Mutational analysis of a minibinder against Dreissena polymorpha phospholipase A2

The site on phospholipase A2 from Dreissena polymorpha posed a mixed chemical problem: aliphatic and aromatic side chains lay alongside arginines, histidines and loops with polar backbone groups. A binder had to cover the nonpolar surface without leaving the polar groups buried and unpaired. The starting design was an 80-residue minibinder with four helices.

Target sequence: MTKVPGLCLLILVGIHAVHGSAVDFANMIRVATGKAPRQFVGYGNFCGLGGKGEVKDKIDWCCREHDRCLTEVNRGACRALFHVGFFVLDYKWAVLDNQIVCSDLNNACSAHLCECDKEAALCMANNDHHYDPDLKRPALYNFIRLFSFSFK

Starting binder sequence: QTVRFKSARELLTRLESFIAFLDSDGDDADDAELDDLEELYALIATFFPDGDAPITRDDLQQFIQTPGFQELARRILRRQ

In silico complex, binder last:
Amino acid sequence: MTKVPGLCLLILVGIHAVHGSAVDFANMIRVATGKAPRQFVGYGNFCGLGGKGEVKDKIDWCCREHDRCLTEVNRGACRALFHVGFFVLDYKWAVLDNQIVCSDLNNACSAHLCECDKEAALCMANNDHHYDPDLKRPALYNFIRLFSFSFK
Amino acid sequence: QTVRFKSARELLTRLESFIAFLDSDGDDADDAELDDLEELYALIATFFPDGDAPITRDDLQQFIQTPGFQELARRILRRQ
Repeated sequence: MTKVPGLCLLILVGIHAVHGSAVDFANMIRVATGKAPRQFVGYGNFCGLGGKGEVKDKIDWCCREHDRCLTEVNRGACRALFHVGFFVLDYKWAVLDNQIVCSDLNNACSAHLCECDKEAALCMANNDHHYDPDLKRPALYNFIRLFSFSFK
Repeated sequence: QTVRFKSARELLTRLESFIAFLDSDGDDADDAELDDLEELYALIATFFPDGDAPITRDDLQQFIQTPGFQELARRILRRQ
């Protein structure tokens, strides 16, 4: 639980500042797919941290589109927050009648982030019946791969 | 298809979010992968003490050649 005090403490403090975005996305995936969100980490070429190459299947496509959505939001509605290098990315959402709903109380930045996460969770759920365990890799695998092709 | 992080602060923030994502599952598979992520965080924070400076291709090349990163990468690839 708190086995690495410095980083674990940083996560706890940082979670108060960024908690809603990352945990909310995980919970959206859980609600939409019925799977533990970590089953999608390291999936294909784009699910998880990092990503390059060809889309492996429709679930992997959902992850690439999520990455693109976040990039668009960070260049647009969240530009001021992203530019200062500080993610204050909490958003308000709920499950109403078994549907993911992003609140109208969100500011423009939070609203667009919520919609990116919602769209990805629903995309994954629509394609979950094609889940291929052979495409699941360790969480940092795709991140490490970024560097194997980026150096002289 | 390139690295999309402009600064170490951006990368470390993305790692914090990813750690929070994984920790929300609260599962036994978390221990090894969380340890790897925490190790990566520490390697980056140590190598880039000015987190706001842009990360150059030369910086990345030097970072990946460090013994710490090489050992972490080998462990991750072996687990496959």

All structures and outcomes below came from a structural model and remain plausible but untested predictions. A script chose the mutations, and each variant was built on and compared with the current lead, the best design up to that point. Mutations always refer to the binder, and target residues are identified as such.

(1) The first variant was Q1S/Y41L. Q1, at the binder's N terminus, had no stable contact, while Y41 in helix 2 rested against target L10. The variant ranked about the same as the starting design, which remained the current lead. Neither new residue held a contact, and the pose shifted, with binder T13 gaining target F86 and binder F69 losing target F147. The tyrosine's contact therefore appeared dispensable.

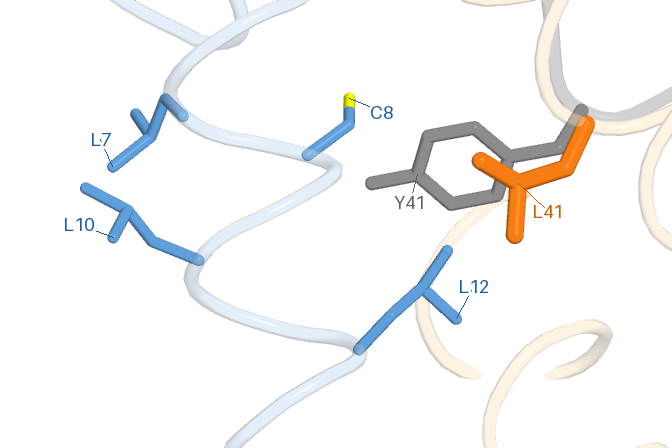
Y41L beside target L7, C8, L10 and L12, with the old side chain in gray, the new one in orange and target residues in blue. Only one of the repeated predictions is pictured each time, with dashes for its possible hydrogen bonds; the text counts only contacts that most of the models share.

(2) In S24A/L60M, the helix 1 serine had only grazed target V23, A26 and R30, and the helix 3 leucine had lain against target F147. This pair ranked better and became the current lead. A24 packed against target V23 and formed a backbone hydrogen bond to target R30. M60 kept target F147, and binder I76 gained target Y141. Alanine favors helices and plausibly suited the neighboring valine better than a hydroxyl did, although neither mutation was tested alone.

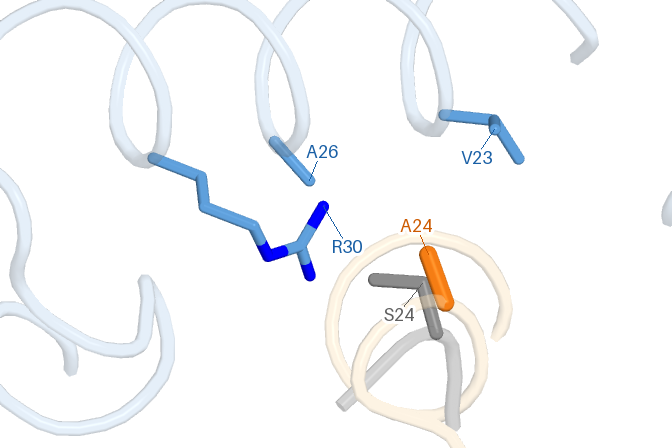
S24A with target V23, A26 and R30.

(3) E10R/L40Y reversed a helix 1 charge that had lain against target F82 and enlarged a helix 2 residue touching target L140 and F143. It ranked worse than the current lead. R10 found no lasting partner, whereas Y40 kept both contacts and added target I144. The pose moved: binder E33 gained a salt bridge to target K136, but helix 4 lost contacts with target I144 and F147. The tyrosine may have crowded that helix, though the charge reversal could also have contributed.

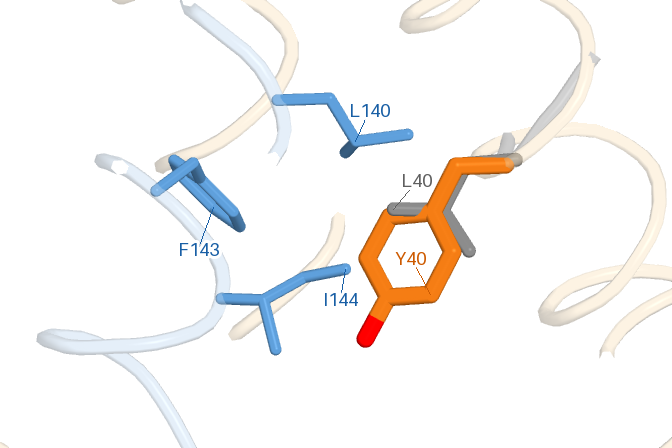
L40Y with target L140, F143 and I144, the old binder superimposed on the new pose.

(4) K6F/D31Y placed aromatic rings at two loop positions that had marginal contact with target H83 and K3, respectively. The result ranked far worse. Neither ring engaged the target consistently, and the binder changed position. The loss of such slight contacts did not explain so large a decline.

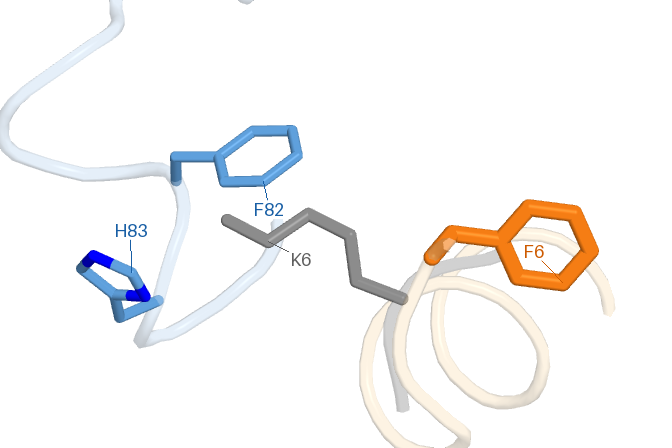
K6F near target F82 and H83.

(5) F21M/L37N altered a helix 1 ring nestled among target F25, A26, I29, P37 and V41, together with a helix 2 leucine that met target L140. This variant ranked far worse, and it could not be placed reliably on the target. Flexible methionine may have filled the pocket less well than a flat ring, and asparagine would have brought a polar amide to a nonpolar contact. Either change could have been responsible.

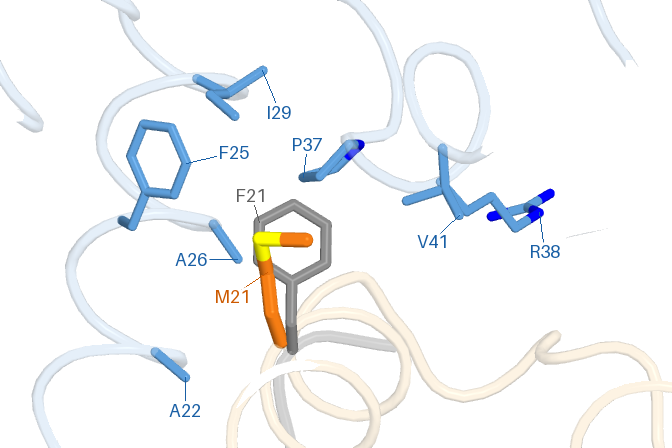
F21M, overlaid on the earlier design's pose, among target F25, A26, I29, P37 and V41.

(6) The single mutation S17Q lengthened a helix 1 side chain that had hydrogen-bonded to target H19. It ranked worse. Q17 lost the bond and merely brushed target A22 in a shifted pose, suggesting that the short serine had the appropriate reach for the histidine.

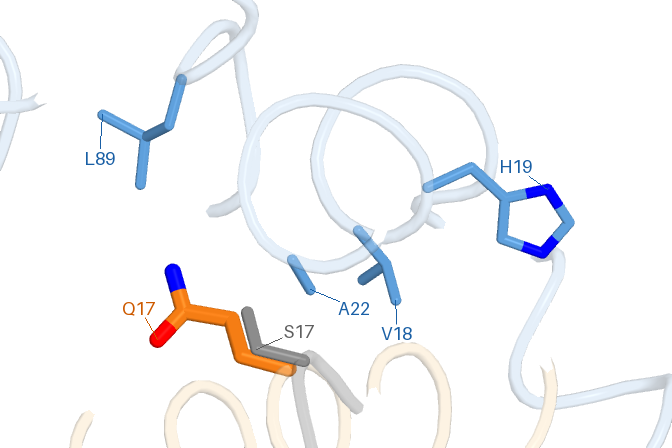
S17Q with target V18, H19, A22 and L89.

(7) D25Y replaced a helix 1 aspartate that formed salt bridges with target R30 and R38, packed against target P37 and R38, and hydrogen-bonded to the latter's backbone. The tyrosine variant ranked worse. Y25 lay against target A26, R30 and P37 and hydrogen-bonded to target N27, but it left target R38, as did the backbone of binder D28. The bulky ring's new contacts apparently did not compensate for the polar interactions lost.

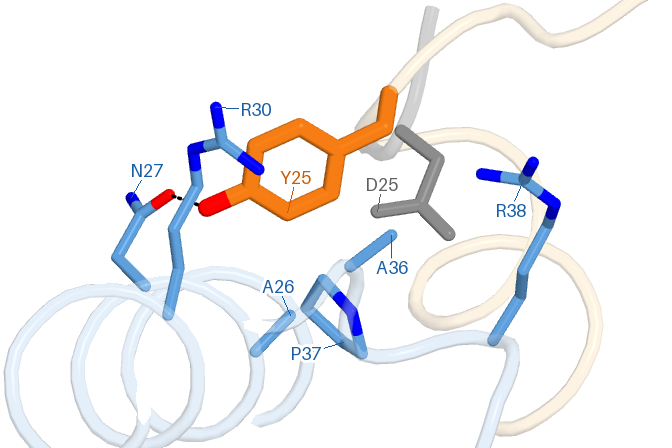
D25Y with target A26, N27, R30, P37 and R38.

(8) Two leucines changed in L11Q/L77A: L11 in helix 1 had contacted target F143, and L77 in helix 4 had contacted target Y141, I144 and F151. The pair ranked far worse, with no dependable pose. Making one side chain polar and shortening the other probably eroded the covering of this hydrophobic target helix, but their separate effects were unresolved.

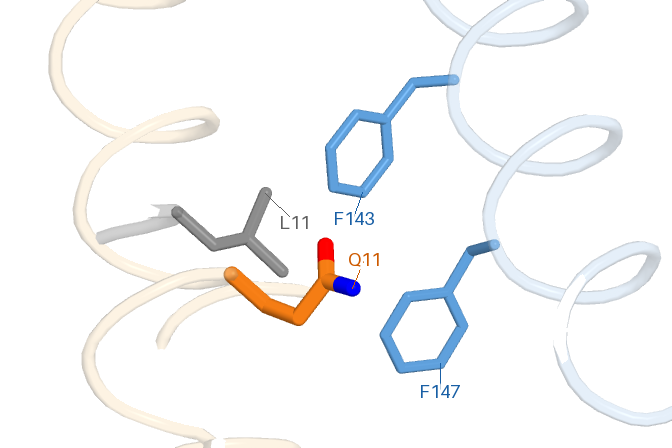
L11Q beside target F143 and F147.

(9) F21E/R74Y put a carboxylate at the helix 1 position surrounded by target F25, A26, I29, P37 and V41, and replaced a helix 4 arginine lying against target F151. It ranked far worse than the current lead, and its placement was too uncertain to assign contacts. Burying a charge among nonpolar groups is generally costly. Together with variant 5, this suggested a preference for phenylalanine at binder position 21, although both variants carried a second mutation.

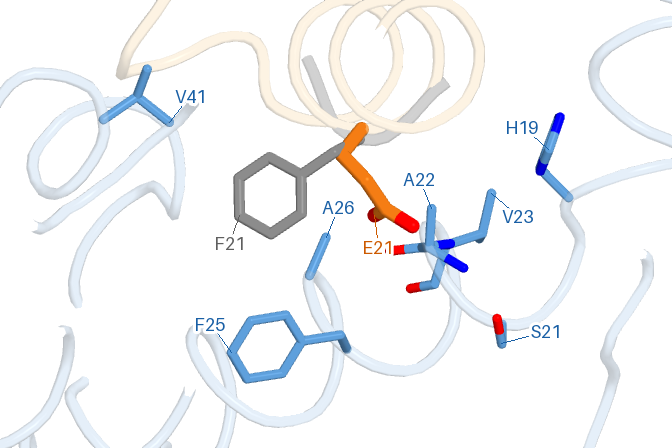
F21E, overlaid on the earlier design's pose, with target A22, F25, A26 and V41.

(10) T13V exchanged a hydroxyl for a methyl group in helix 1, where threonine had skimmed target H19, G85 and F87. The ranking was essentially unchanged, and the mutation was not retained. V13 packed against target V84 and F87. As the pose shifted, binder E33 paired with target K136 and binder Q61 reached target F151, while binder D28 lost its backbone bond to target R38. Added contacts alone thus did not ensure an improvement.

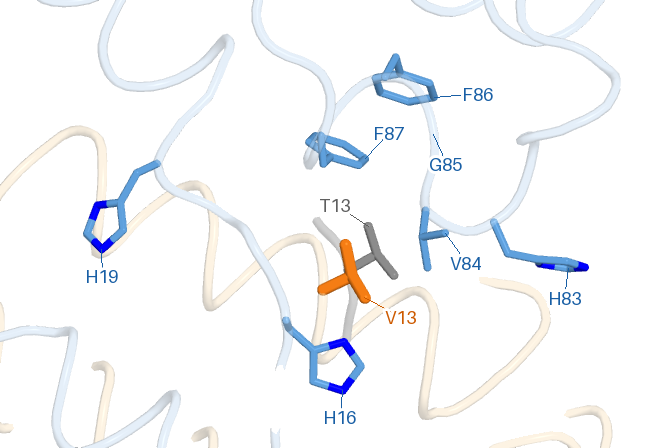
T13V with target H19, V84, G85 and F87.

(11) In R9L/I76D, the helix 1 arginine had made only glancing contact with target V84, whereas the helix 4 isoleucine had sat among target P138, L140, Y141 and I144. The combination ranked far worse. L9 met target F82 and H83, and D76 kept only target L140 and I144. The altered pose added contacts near the binder's N terminus but separated binder L40 from target L140 and binder L77 from target I144. A charge against this nonpolar patch was a likely cause, though it was not isolated.

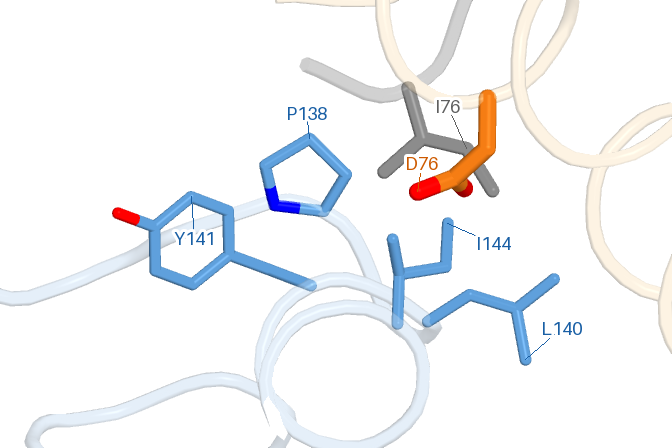
I76D with target P138, L140, Y141 and I144.

(12) F18N/E33K changed a helix 1 ring that touched target V41, G48, L49 and A139, and a helix 2 glutamate that packed against target A139 and hydrogen-bonded to its backbone. This variant ranked far worse and yielded no trustworthy pose. Asparagine may have been too short to reach the ring's partners. Lysine, meanwhile, could not accept a hydrogen bond as glutamate can, and may have been repelled by target K136.

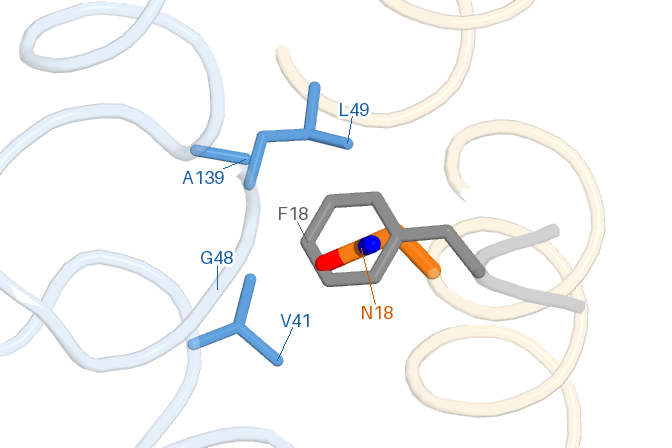
F18N with target V41, G48, L49 and A139.

(13) F18Q, on its own, substituted a longer amide for the same ring, which lay against target V41, G48, L49 and A139. It ranked better and was carried forward in the current lead. Q18 retained target V41 and hydrogen-bonded to the backbone of target L49. Elsewhere, binder E33 gained a salt bridge with target K136, and binder D28 lost its backbone bond to target R38. Glutamine probably satisfied a backbone group that phenylalanine could only cover. Loss of the ring alone was therefore unlikely to explain variant 12.

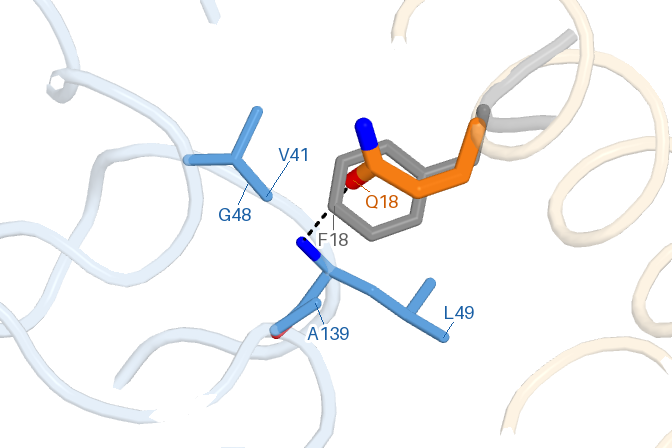
F18Q with target V41, G48, L49 and A139.

(14) A20L/I64L enlarged a helix 1 alanine at the fringe of target V18, H19 and V23, and reshaped a helix 3 residue touching target F147 and S150. The two mutations together ranked worse. L20 made only faint contact with target I15, A22 and V23, and L64 lost target S150. Binder I76 gained target P138, but binder F69 lost target F147. The added bulk seemingly bought little packing, while the altered branching may have fitted less well.

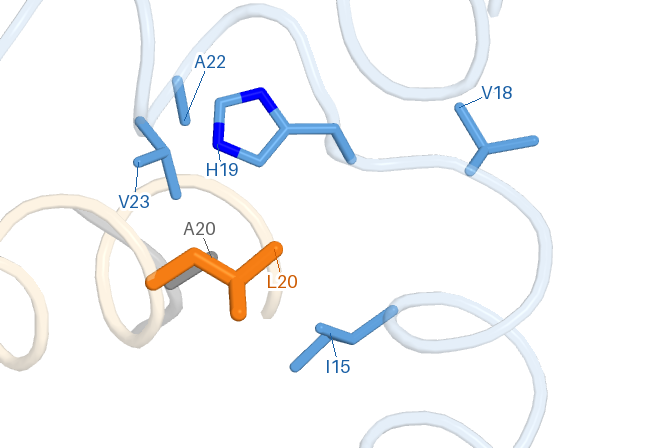
A20L with target I15, V18, H19, A22 and V23.

(15) I76L moved the branch point of a helix 4 side chain that contacted target L140 and I144. It ranked worse. L76 kept both partners, and binder E16 gained packing and a hydrogen bond with target H19, so the contacts did not account for the result. A preference for branching at the beta carbon, next to the backbone, was one possibility.

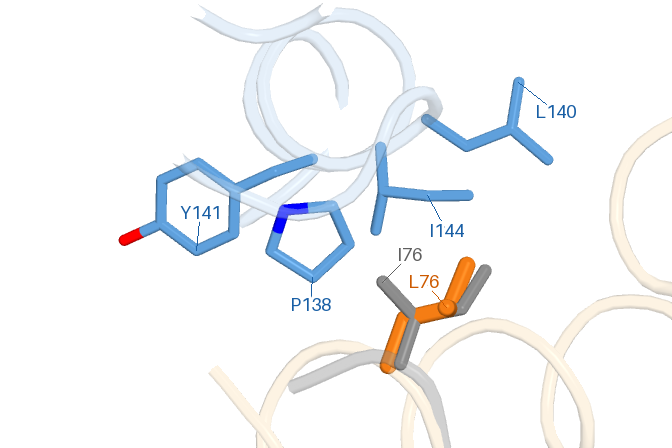
I76L with target P138, L140, Y141 and I144.

(16) V3D/K6V altered the binder's N-terminal loop, where V3 had leaned on target L146 and K6 had no persistent partner. Relative to the current lead, the variant ranked worse. Neither new residue maintained a contact, and the pose shifted. Trading a hydrophobic contact for a charge offered a plausible explanation, although removal of the lysine, shared with variant 4, may also have mattered.

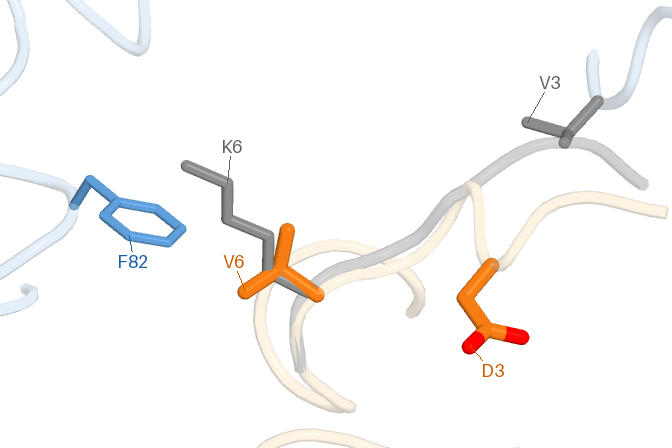
V3D/K6V with target F82, the old binder superimposed on the new pose.

(17) D25S/I76V shortened two side chains. D25 in helix 1 had formed salt bridges with target R30 and R38 and packed against target A36 and R38, while I76 in helix 4 had touched target L140 and I144. The variant ranked better and became the current lead. S25 fitted against target P37 and R38 and hydrogen-bonded to the latter's backbone, and V76 kept both partners while adding target P138. Binder E16 and D23 gained hydrogen bonds to target H19 and H16, respectively. Binder R14 lost target L49, and binder F69 lost target I144 and F147. The salt bridges were evidently dispensable here. Serine may have succeeded where tyrosine did not by staying with target R38, and valine preserved beta branching, but neither could be credited alone.

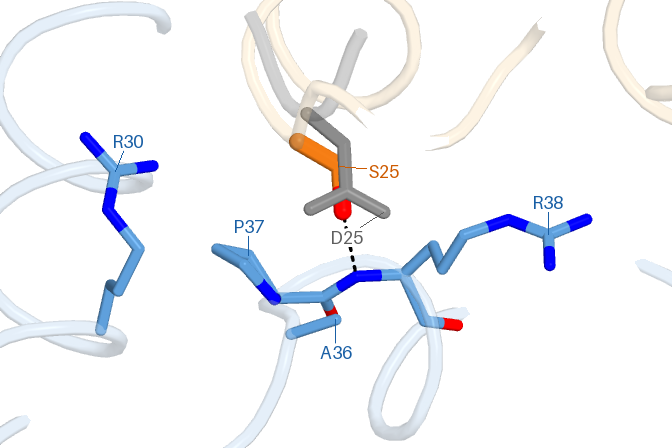
D25S with target R30, A36, P37 and R38.

The best design overall was variant 17, which carried F18Q/S24A/D25S/L60M/I76V. It ranked far better than the starting design, and its interface was predicted with confidence.

Final binder sequence: QTVRFKSARELLTRLESQIAFLDASGDDADDAELDDLEELYALIATFFPDGDAPITRDDMQQFIQTPGFQELARRVLRRQ

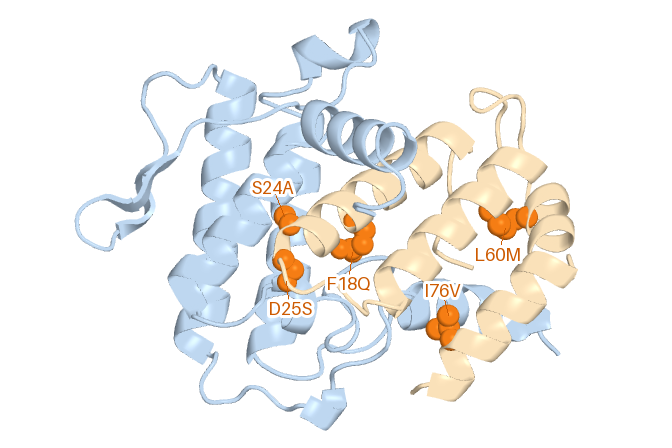
The final complex, with the target in pale blue, the binder in pale orange and side chains that differ from the start as orange spheres.

The predictions favored a binder that covered two hydrophobic regions. In one, binder F21 placed an aromatic ring among target F25, A26, I29, P37 and V41, with the small binder A24 against target V23. In the other, binder L11, L37, L40, M60, I64, V76 and L77 laid nonpolar side chains along the target helix bearing L140, F143, I144 and F147. Shape appeared to matter at binder position 76, where designs with isoleucine or valine ranked better than the one with leucine.

Around these regions, the predictions favored polar binder side chains of suitable reach: serine at 17 near target H19, glutamine at 18 for the backbone of target L49, a compact hydrogen-bonding residue at 25 for the backbone of target R38, and glutamate at 33 for target K136 and A139. They disfavored a longer side chain at 17 and a bulky ring at 25. On the less certain evidence of paired mutations, they also argued against replacing binder F21, reversing the charge at 33, adding aromatic rings to the loops at 6 and 31, and putting polar or charged groups at the hydrophobic binder positions 3, 11, 37 and 76.